Researcher: What surface does the binder cover on this target, a NUDIX domain protein from Roseivivax?

Modeller: It covers an exposed strand edge, the neighbouring helices and a stretch near the N-terminus. The structures and binding effects here are all model predictions, so experiments could disagree.

Researcher: The target is: MSNMCSRKLGINMEDGFHGAKLVLTLGSKLVVLRRDARPDLLWPGMLDLPGGAREGVETPQECALREVREETGLALSADHITDTLVRRDVRGAAFFFRIALETGWERKLHKGPEGQGLMLMRPEVFIHSNEAIPHFRTVVRRMMTLPDA

The starting minibinder is: MTADREGRHFEIRELPSDDPDIFHYAVAVTEGDGEPIPYRLTLRRYPDGSVTVSADEESQKKGKVAYYLAGNSAIAVYFEFN

Predicted starting complex, target first:
């Protein structure tokens, strides 16, 4: 019997990813970061999600978890992830992971090294805000409204 | 289709779907010498080319690390053929 139907996969989207972010909620509130307002930055002063650019050989999950720890102080693990969204662009794949934590985790928050303030807001506020990075509004809307599988 | 990653073995099978924008996958994940753990994953594609992957409620109650890795394997299968 030929084994041509039993084909090995590389996870090529993970190998070509450029960044990873979280749609992270604490109870009913979305964790949001305000970007520095300096005019030389991309999306200056806009609302952003925790996460950032890939460093080294890390996986998308490792990237997002490393960044959120730096930015918020929360030590999360891949066990907290419930859903994944992937977008492609000219730089490769951008990964977004859904993490929903119960109320009380906000006591562990502290400011990250980005200089942008942490904020908690209802997801609906972020989704409809003209101050939020436009394509992240779409990501949050989709991940907060996922149907049952 | 199969995949191996960091001591885990994945066996992925696409299931029938009545919706052209929804894909269903059965993924069996084996960790070391353990029994395969079955997951059911649903992928939804959107007009802008993005995709979401989620597990059914029964699958969400199983081994947490293997759960998100099963989702990544479904994503990989989807992009291989689409």
């Amino acid at each position: 019997m030929s084994n041509m139907c039993s084909r090995k996969l590389g996870i090529n989207m993970e190998d070509g990813f450029h960044g990873a972010k979280l749609v992270l909620t604490l109870g009913s509130k979305l964790v949001v970061l305000r970007r520095d307002a300096r005019p030389d930055l991309l999306w200056p002063g806009m609302l952003d999600l925790p996460g950032g650019a890939r460093e080294g050989v890390e996986t998308p999950q490792e990237c997002a978890l490393r960044e959120v720890r730096e930015e918020t102080g929360l030590a999360l693990s891949a066990d907290h992830i419930t859903d994944t969204l992937v977008r492609r662009d000219v730089r490769g794949a951008a990964f977004f992971f859904r993490i929903a934590l119960e109320t009380g985790w906000e006591r562990k928050l502290h400011k990250g090294p980005e200089g942008q303030g942490l904020m908690l807001m209802r997801p609906e506020v972020f989704i409809h805000s003209n101050e939020a990075i436009p394509h992240f509004r779409t990501v949050v809307r989709r991940m907060m409204t996922l149907p049952d599988a | 289709m199969t995949a191996d990653r960091e001591g885990r073995h994945f066996e992925i099978r696409e299931l029938p779907s009545d919706d052209p924008d929804i894909f269903h996958y059965a993924v069996a994940v084996t960790e070391g010498d353990g029994e395969p753990i079955p997951y059911r994953l649903t992928l939804r594609r959107y007009p802008d080319g993005s995709v979401t992957v989620s597990a059914d409620e029964e699958s969400q109650k199983k081994g947490k690390v293997a759960y998100y890795l099963a989702g990544n394997s479904a994503i990989a299968v989807y992009f291989e053929f689409n």

Is A55→Y in the binder worth synthesizing for tighter binding?

Modeller: No, it is predicted to bind worse. A55, on the strand that pairs with the target, grazes the target's A149. Tyrosine only brushes the target's T82, in a different pose, so the ring may be hard to accommodate.

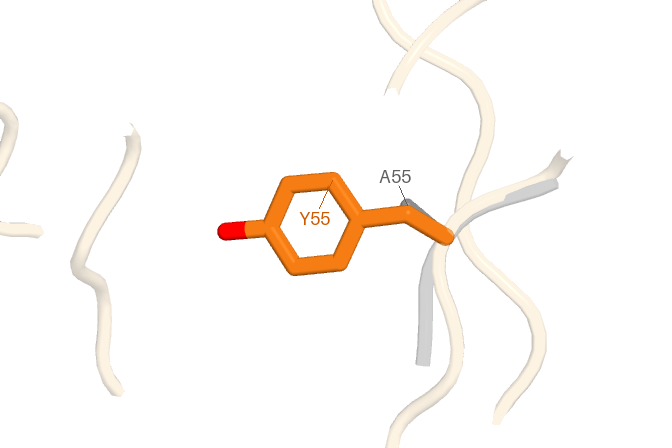
A55→Y with the old binder laid onto the new pose, old side chain gray and new orange; target residues, blue in these close-ups, are too distant to draw. These views use one predicted model apiece and draw its polar contacts as dashes; the discussion ignores those that don't recur across predictions.

Researcher: Estimate the effect of R5→V + V77→L.

Modeller: Binding is likely maintained. R5, on the first strand, gives up its salt bridge to the target's E14, and position 77 on the second helix leaves the target's L9. The pose shifts and binder I12 reaches that leucine, perhaps compensating. The starting design remains the current lead.

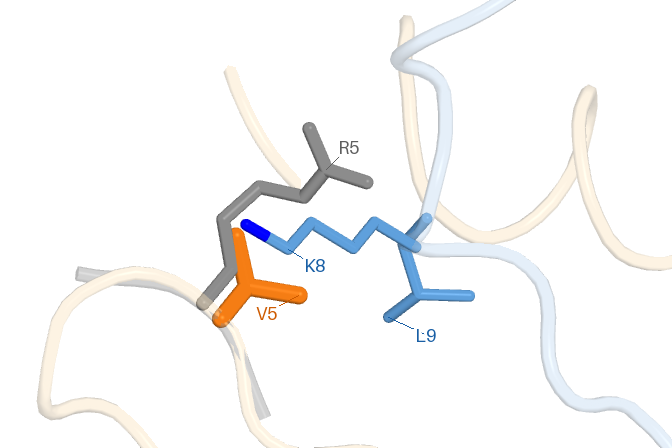
R5→V near target K8 and L9, with the old binder laid onto the new pose.

Researcher: Does Y46→I + A55→G + E80→H weaken or strengthen binding?

Modeller: It weakens it greatly in the prediction. Originally Y46 rests against the target's R142 and E80 forms a salt bridge with the target's R7. The variant cannot be placed reliably, so there are no new contacts to explain the loss.

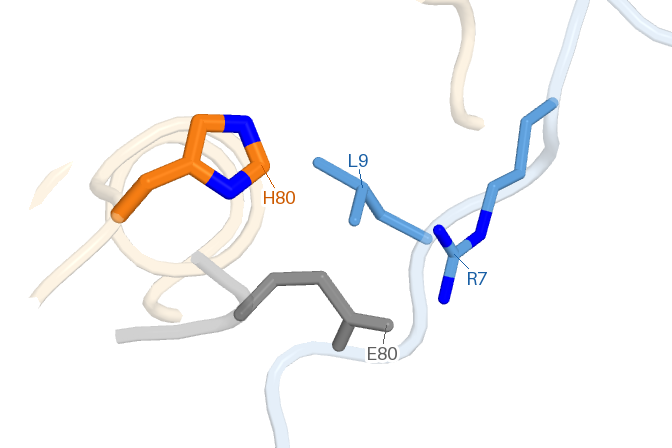
E80→H near target R7 and L9, with the variant laid onto the earlier pose.

Researcher: How would A3→N + V53→F change the interaction?

Modeller: It would probably weaken it. Position 3 loses the target's L9. F53 keeps the strand's backbone hydrogen bond to the target's T84 and adds side-chain contact, but the binder sits differently.

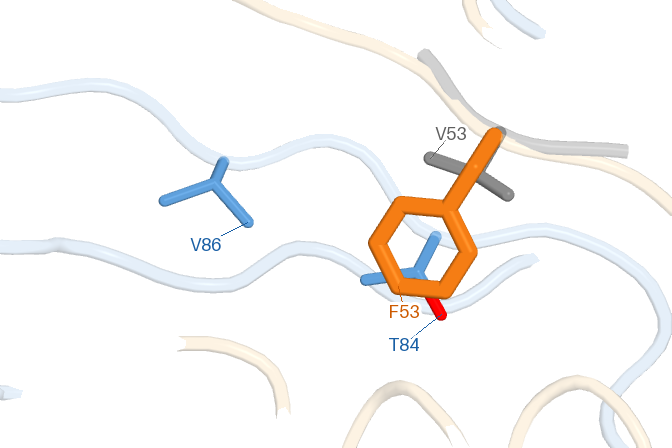
V53→F beside target T84 and V86.

Researcher: Is V65→R + N72→F worth making?

Modeller: Yes, binding is predicted to improve, making this the current lead. On the second helix, R65 settles against the target's acidic D79, which valine hardly reached. F72 trades hydrogen bonds to the target's E14 and Q61 for packing against its E14 and F95. Charge pairing and ring burial could both contribute.

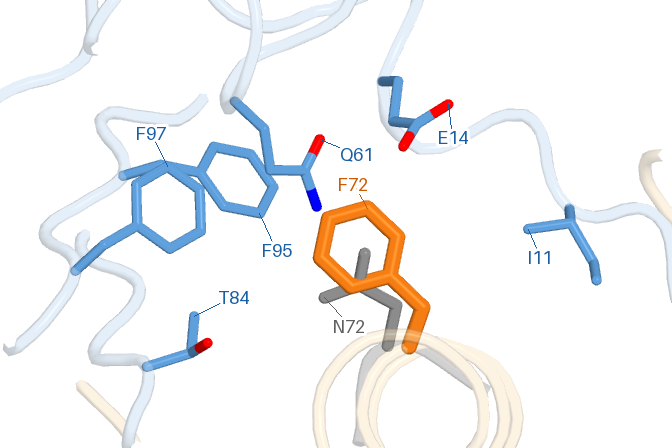
N72→F among target I11, E14, Q61, T84, F95 and F97.

Researcher: What is your estimate for A76→D?

Modeller: It likely improves binding and becomes the current lead. Alanine touches the target's L9, whereas aspartate meets its I11 and N12 and hydrogen-bonds to the M13 backbone. Binder E80 also gains bonds to the backbone of the target's G10 and I11. The carboxylates probably satisfy exposed backbone NH groups there.

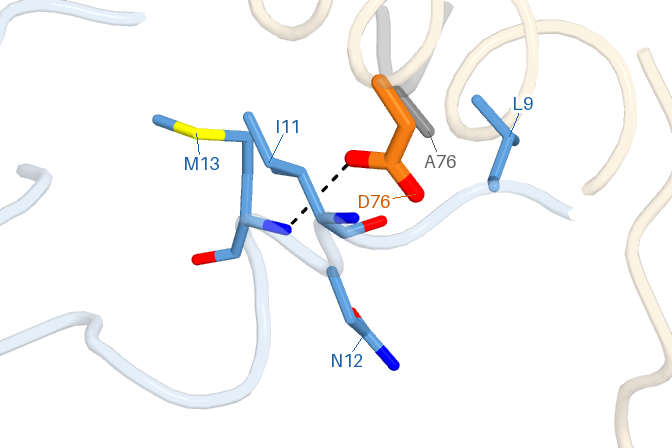
A76→D beside target L9, I11, N12 and M13.

Researcher: Does S50→V + K64→D + E80→Y strengthen or weaken it?

Modeller: The predicted binding is far weaker. V50, on the pairing strand, lacks serine's hydrogen bond to the target's R142. D64 loses contact with the target's D79, plausibly through repulsion, and Y80 gives up glutamate's bonds to the target backbone. Any of these could be costly.

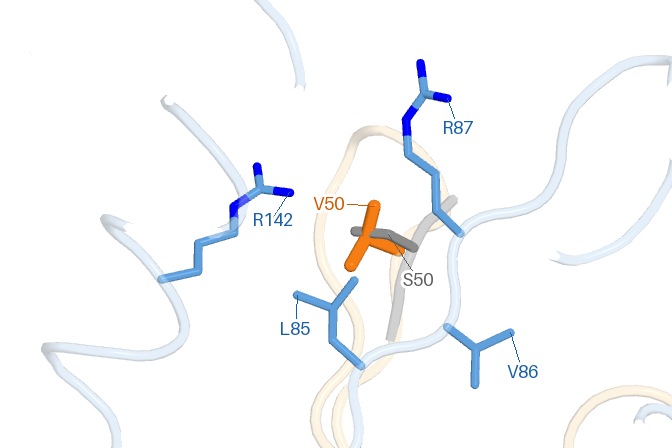
S50→V near target L85, V86, R87 and R142.

Researcher: What would E57→K + K64→R + G71→Q do?

Modeller: They would strengthen the modelled interaction, so all three join the current lead. K57, on the first helix, reaches the target's D148 and A149, and R64 extends from the target's D79 to T82. Where glycine offered nothing, Q71 hydrogen-bonds to the target's T82 and T84, an amide being well suited to a strand edge. The individual shares are unknown.

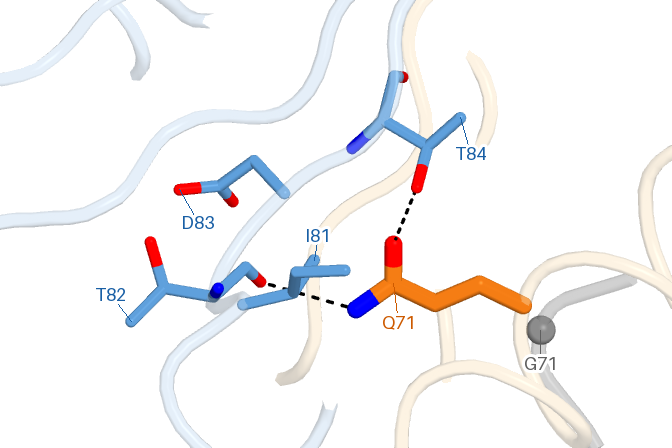
G71→Q beside target I81, T82, D83 and T84.

Researcher: Should I synthesize D56→P + R64→S + D76→A?

Modeller: No, it probably binds worse. P56, in a loop, merely skims the target's D148. The short S64 hardly reaches the target's D79, and A76 forfeits the bond to the target's M13 backbone.

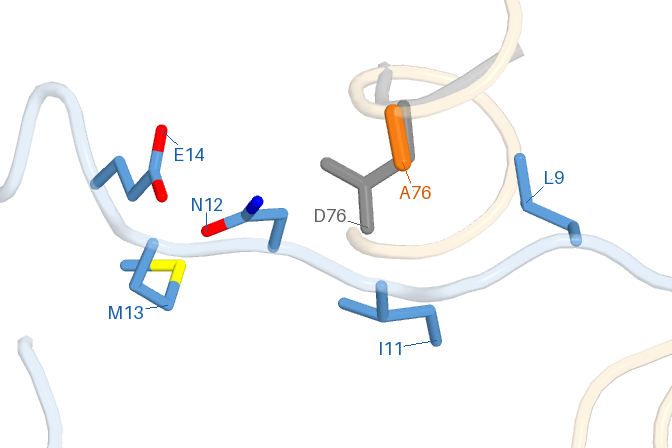
D76→A near target L9, I11, N12, M13 and E14.

Researcher: Estimate what A3→L + R44→L does.

Modeller: It likely impairs binding. Position 3 still grazes the target's L9, and strand position 44 still meets its P147. However, binder T2 loses its backbone bonds to the target's R7 and L9, and binder D4 its salt bridge to K8, suggesting a loosened first strand.

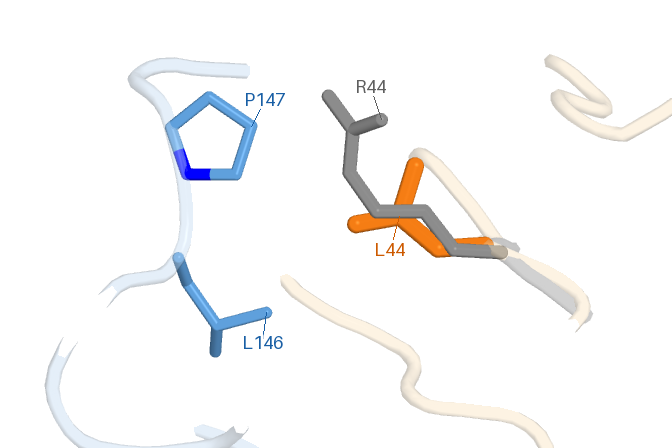
R44→L beside target L146 and P147.

Researcher: Is binding weaker or stronger with E80→V?

Modeller: Weaker, the prediction says. Valine cannot make glutamate's hydrogen bonds to the backbone of the target's G10 and I11, and scarcely reaches its L9. As a lone change, this suggests that glutamate's reach and polar tip matter.

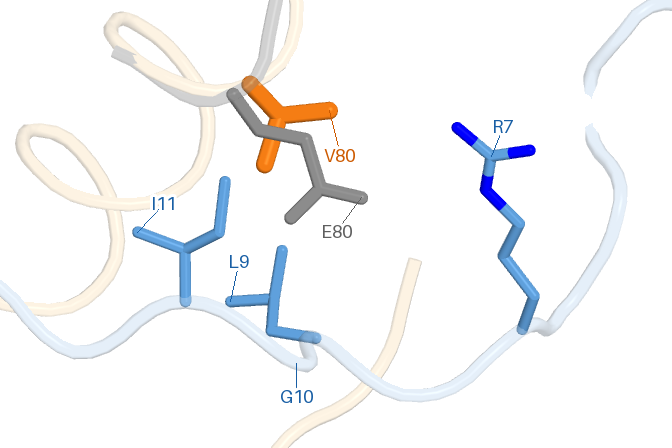
E80→V near target R7, L9, G10 and I11.

Researcher: How would V51→A + K57→I affect the interaction?

Modeller: I expect them to weaken it. A51 preserves the backbone bond to the target's V86, but I57 loses the target's D148 and A149. Removing a positive charge near that acidic tail may contribute.

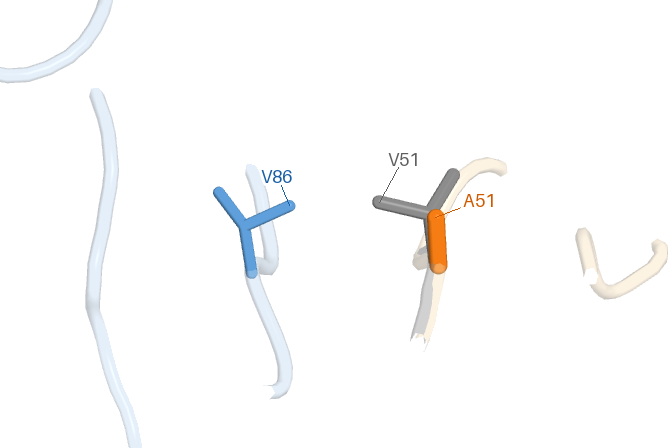
V51→A beside target V86.

Researcher: Is T2→V + R65→Y + F72→Y worth synthesizing?

Modeller: Probably not; predicted binding looks about the same. V2 keeps its backbone bonds and touches the target's K8, while position 65 stays marginal at the target's D79. Y72 adds hydrogen bonds to the target's Q61, but binder D4 loses its salt bridge. The current lead stands.

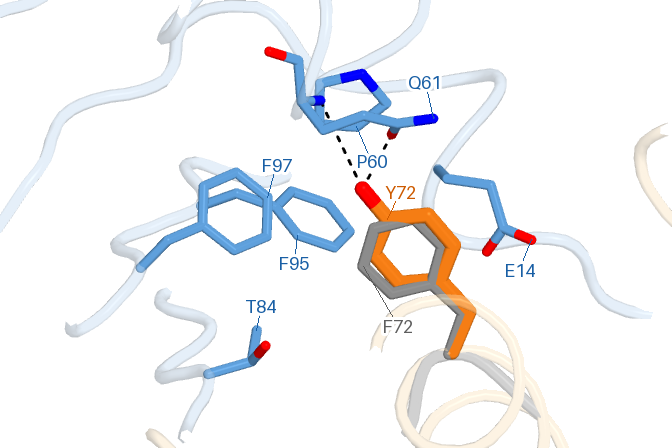
F72→Y among target E14, P60, Q61, T84, F95 and F97.

Researcher: And your estimate for Y67→M + Y68→V?

Modeller: Binding likely improves, and this becomes the current lead. M67 stays against the target's T82 without tyrosine's hydrogen bond, and V68 keeps the target's I81 while releasing Q61 and A78. Binder R64 and R65 now bond to the target's D79, and binder S54 to its D83. Smaller side chains may let the helix seat better.

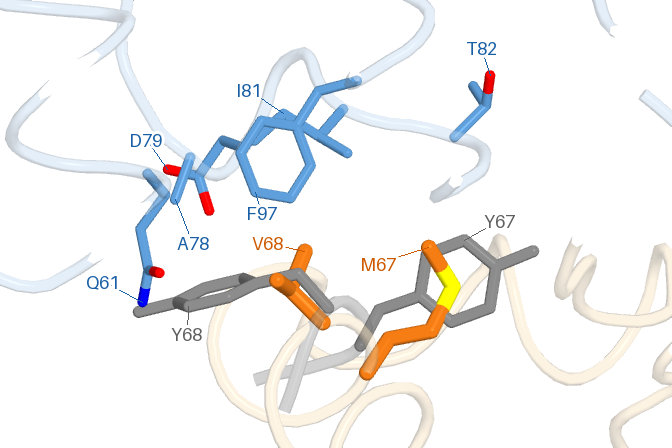
Y68→V and Y67→M near target Q61, A78, D79, I81, T82 and F97.

Researcher: Does I12→F + P47→W weaken or strengthen binding?

Modeller: It weakens predicted binding. Strand residue I12 and loop residue P47 only graze the target's L9 and R142, and neither ring finds a lasting partner. Binder M67 and F72 also lose some packing, for reasons the contacts leave unclear.

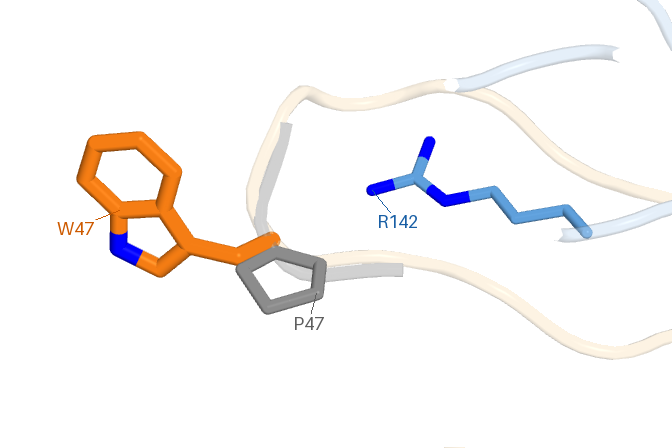
P47→W near target R142.

Researcher: How would V53→L + R65→I change things?

Modeller: They would sharply weaken the modelled interaction. L53 retains the backbone bond to the target's T84, but I65 cannot form the salt bridge to its D79. The pose shifts, and binder T2 loses its backbone pairing.

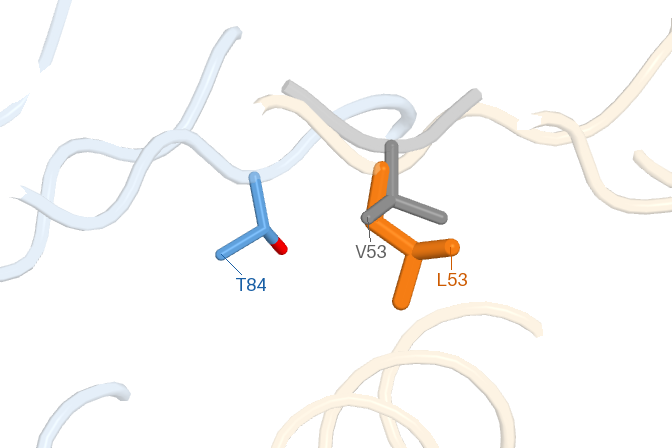
V53→L beside target T84.

Researcher: Is D4→V + R44→G + D76→S worth making?

Modeller: No, it is expected to bind worse. V4 loses a faint contact with the target's K8, and G44 leaves its P147. S76 still bonds to the target's M13 backbone but no longer touches I11 or N12, so that bond may be only part of what aspartate offers.

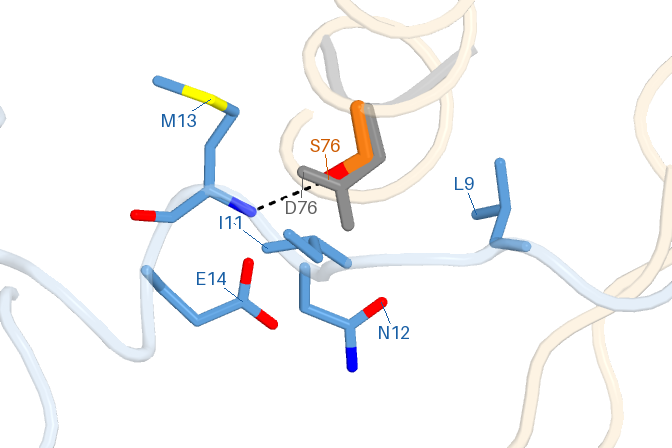
D76→S near target L9, I11, N12, M13 and E14.

Researcher: Which design is best overall?

Modeller: The one carrying E57→K + K64→R + V65→R + Y67→M + Y68→V + G71→Q + N72→F + A76→D. It is predicted to bind far better than the start, with a confidently modelled interface.

Its sequence is: MTADREGRHFEIRELPSDDPDIFHYAVAVTEGDGEPIPYRLTLRRYPDGSVTVSADKESQKKGRRAMVLAQFSAIDVYFEFN

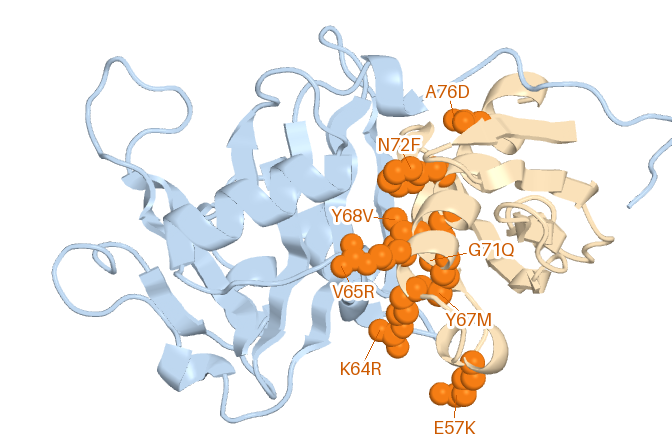
The final complex, with the target pale blue, the binder pale orange and the changed side chains as orange spheres.

Researcher: What does this target want from a binder?

Modeller: The predictions favor backbone pairing at two places: binder T2 with the target's R7 and L9, and binder V51 and V53 with its V86 and T84. Beside that second pairing, binder Y46, D48 and S50 surround the target's R142.

On the binder's second helix, they favor arginines at 64 and 65 facing the target's D79, moderate hydrophobic residues at 67 and 68, glutamine at 71 for the strand edge, and an aromatic ring at 72 against the target's F95 and F97. The clearest evidence, from single changes, supports acidic side chains at 76 and 80 bonding to the target backbone from G10 to M13.

They argue against making position 80 hydrophobic or placing tyrosine at 55. More tentatively, since these came in combinations, they disfavor enlarging 53, shortening 64 or making it acidic, and loosening the first strand.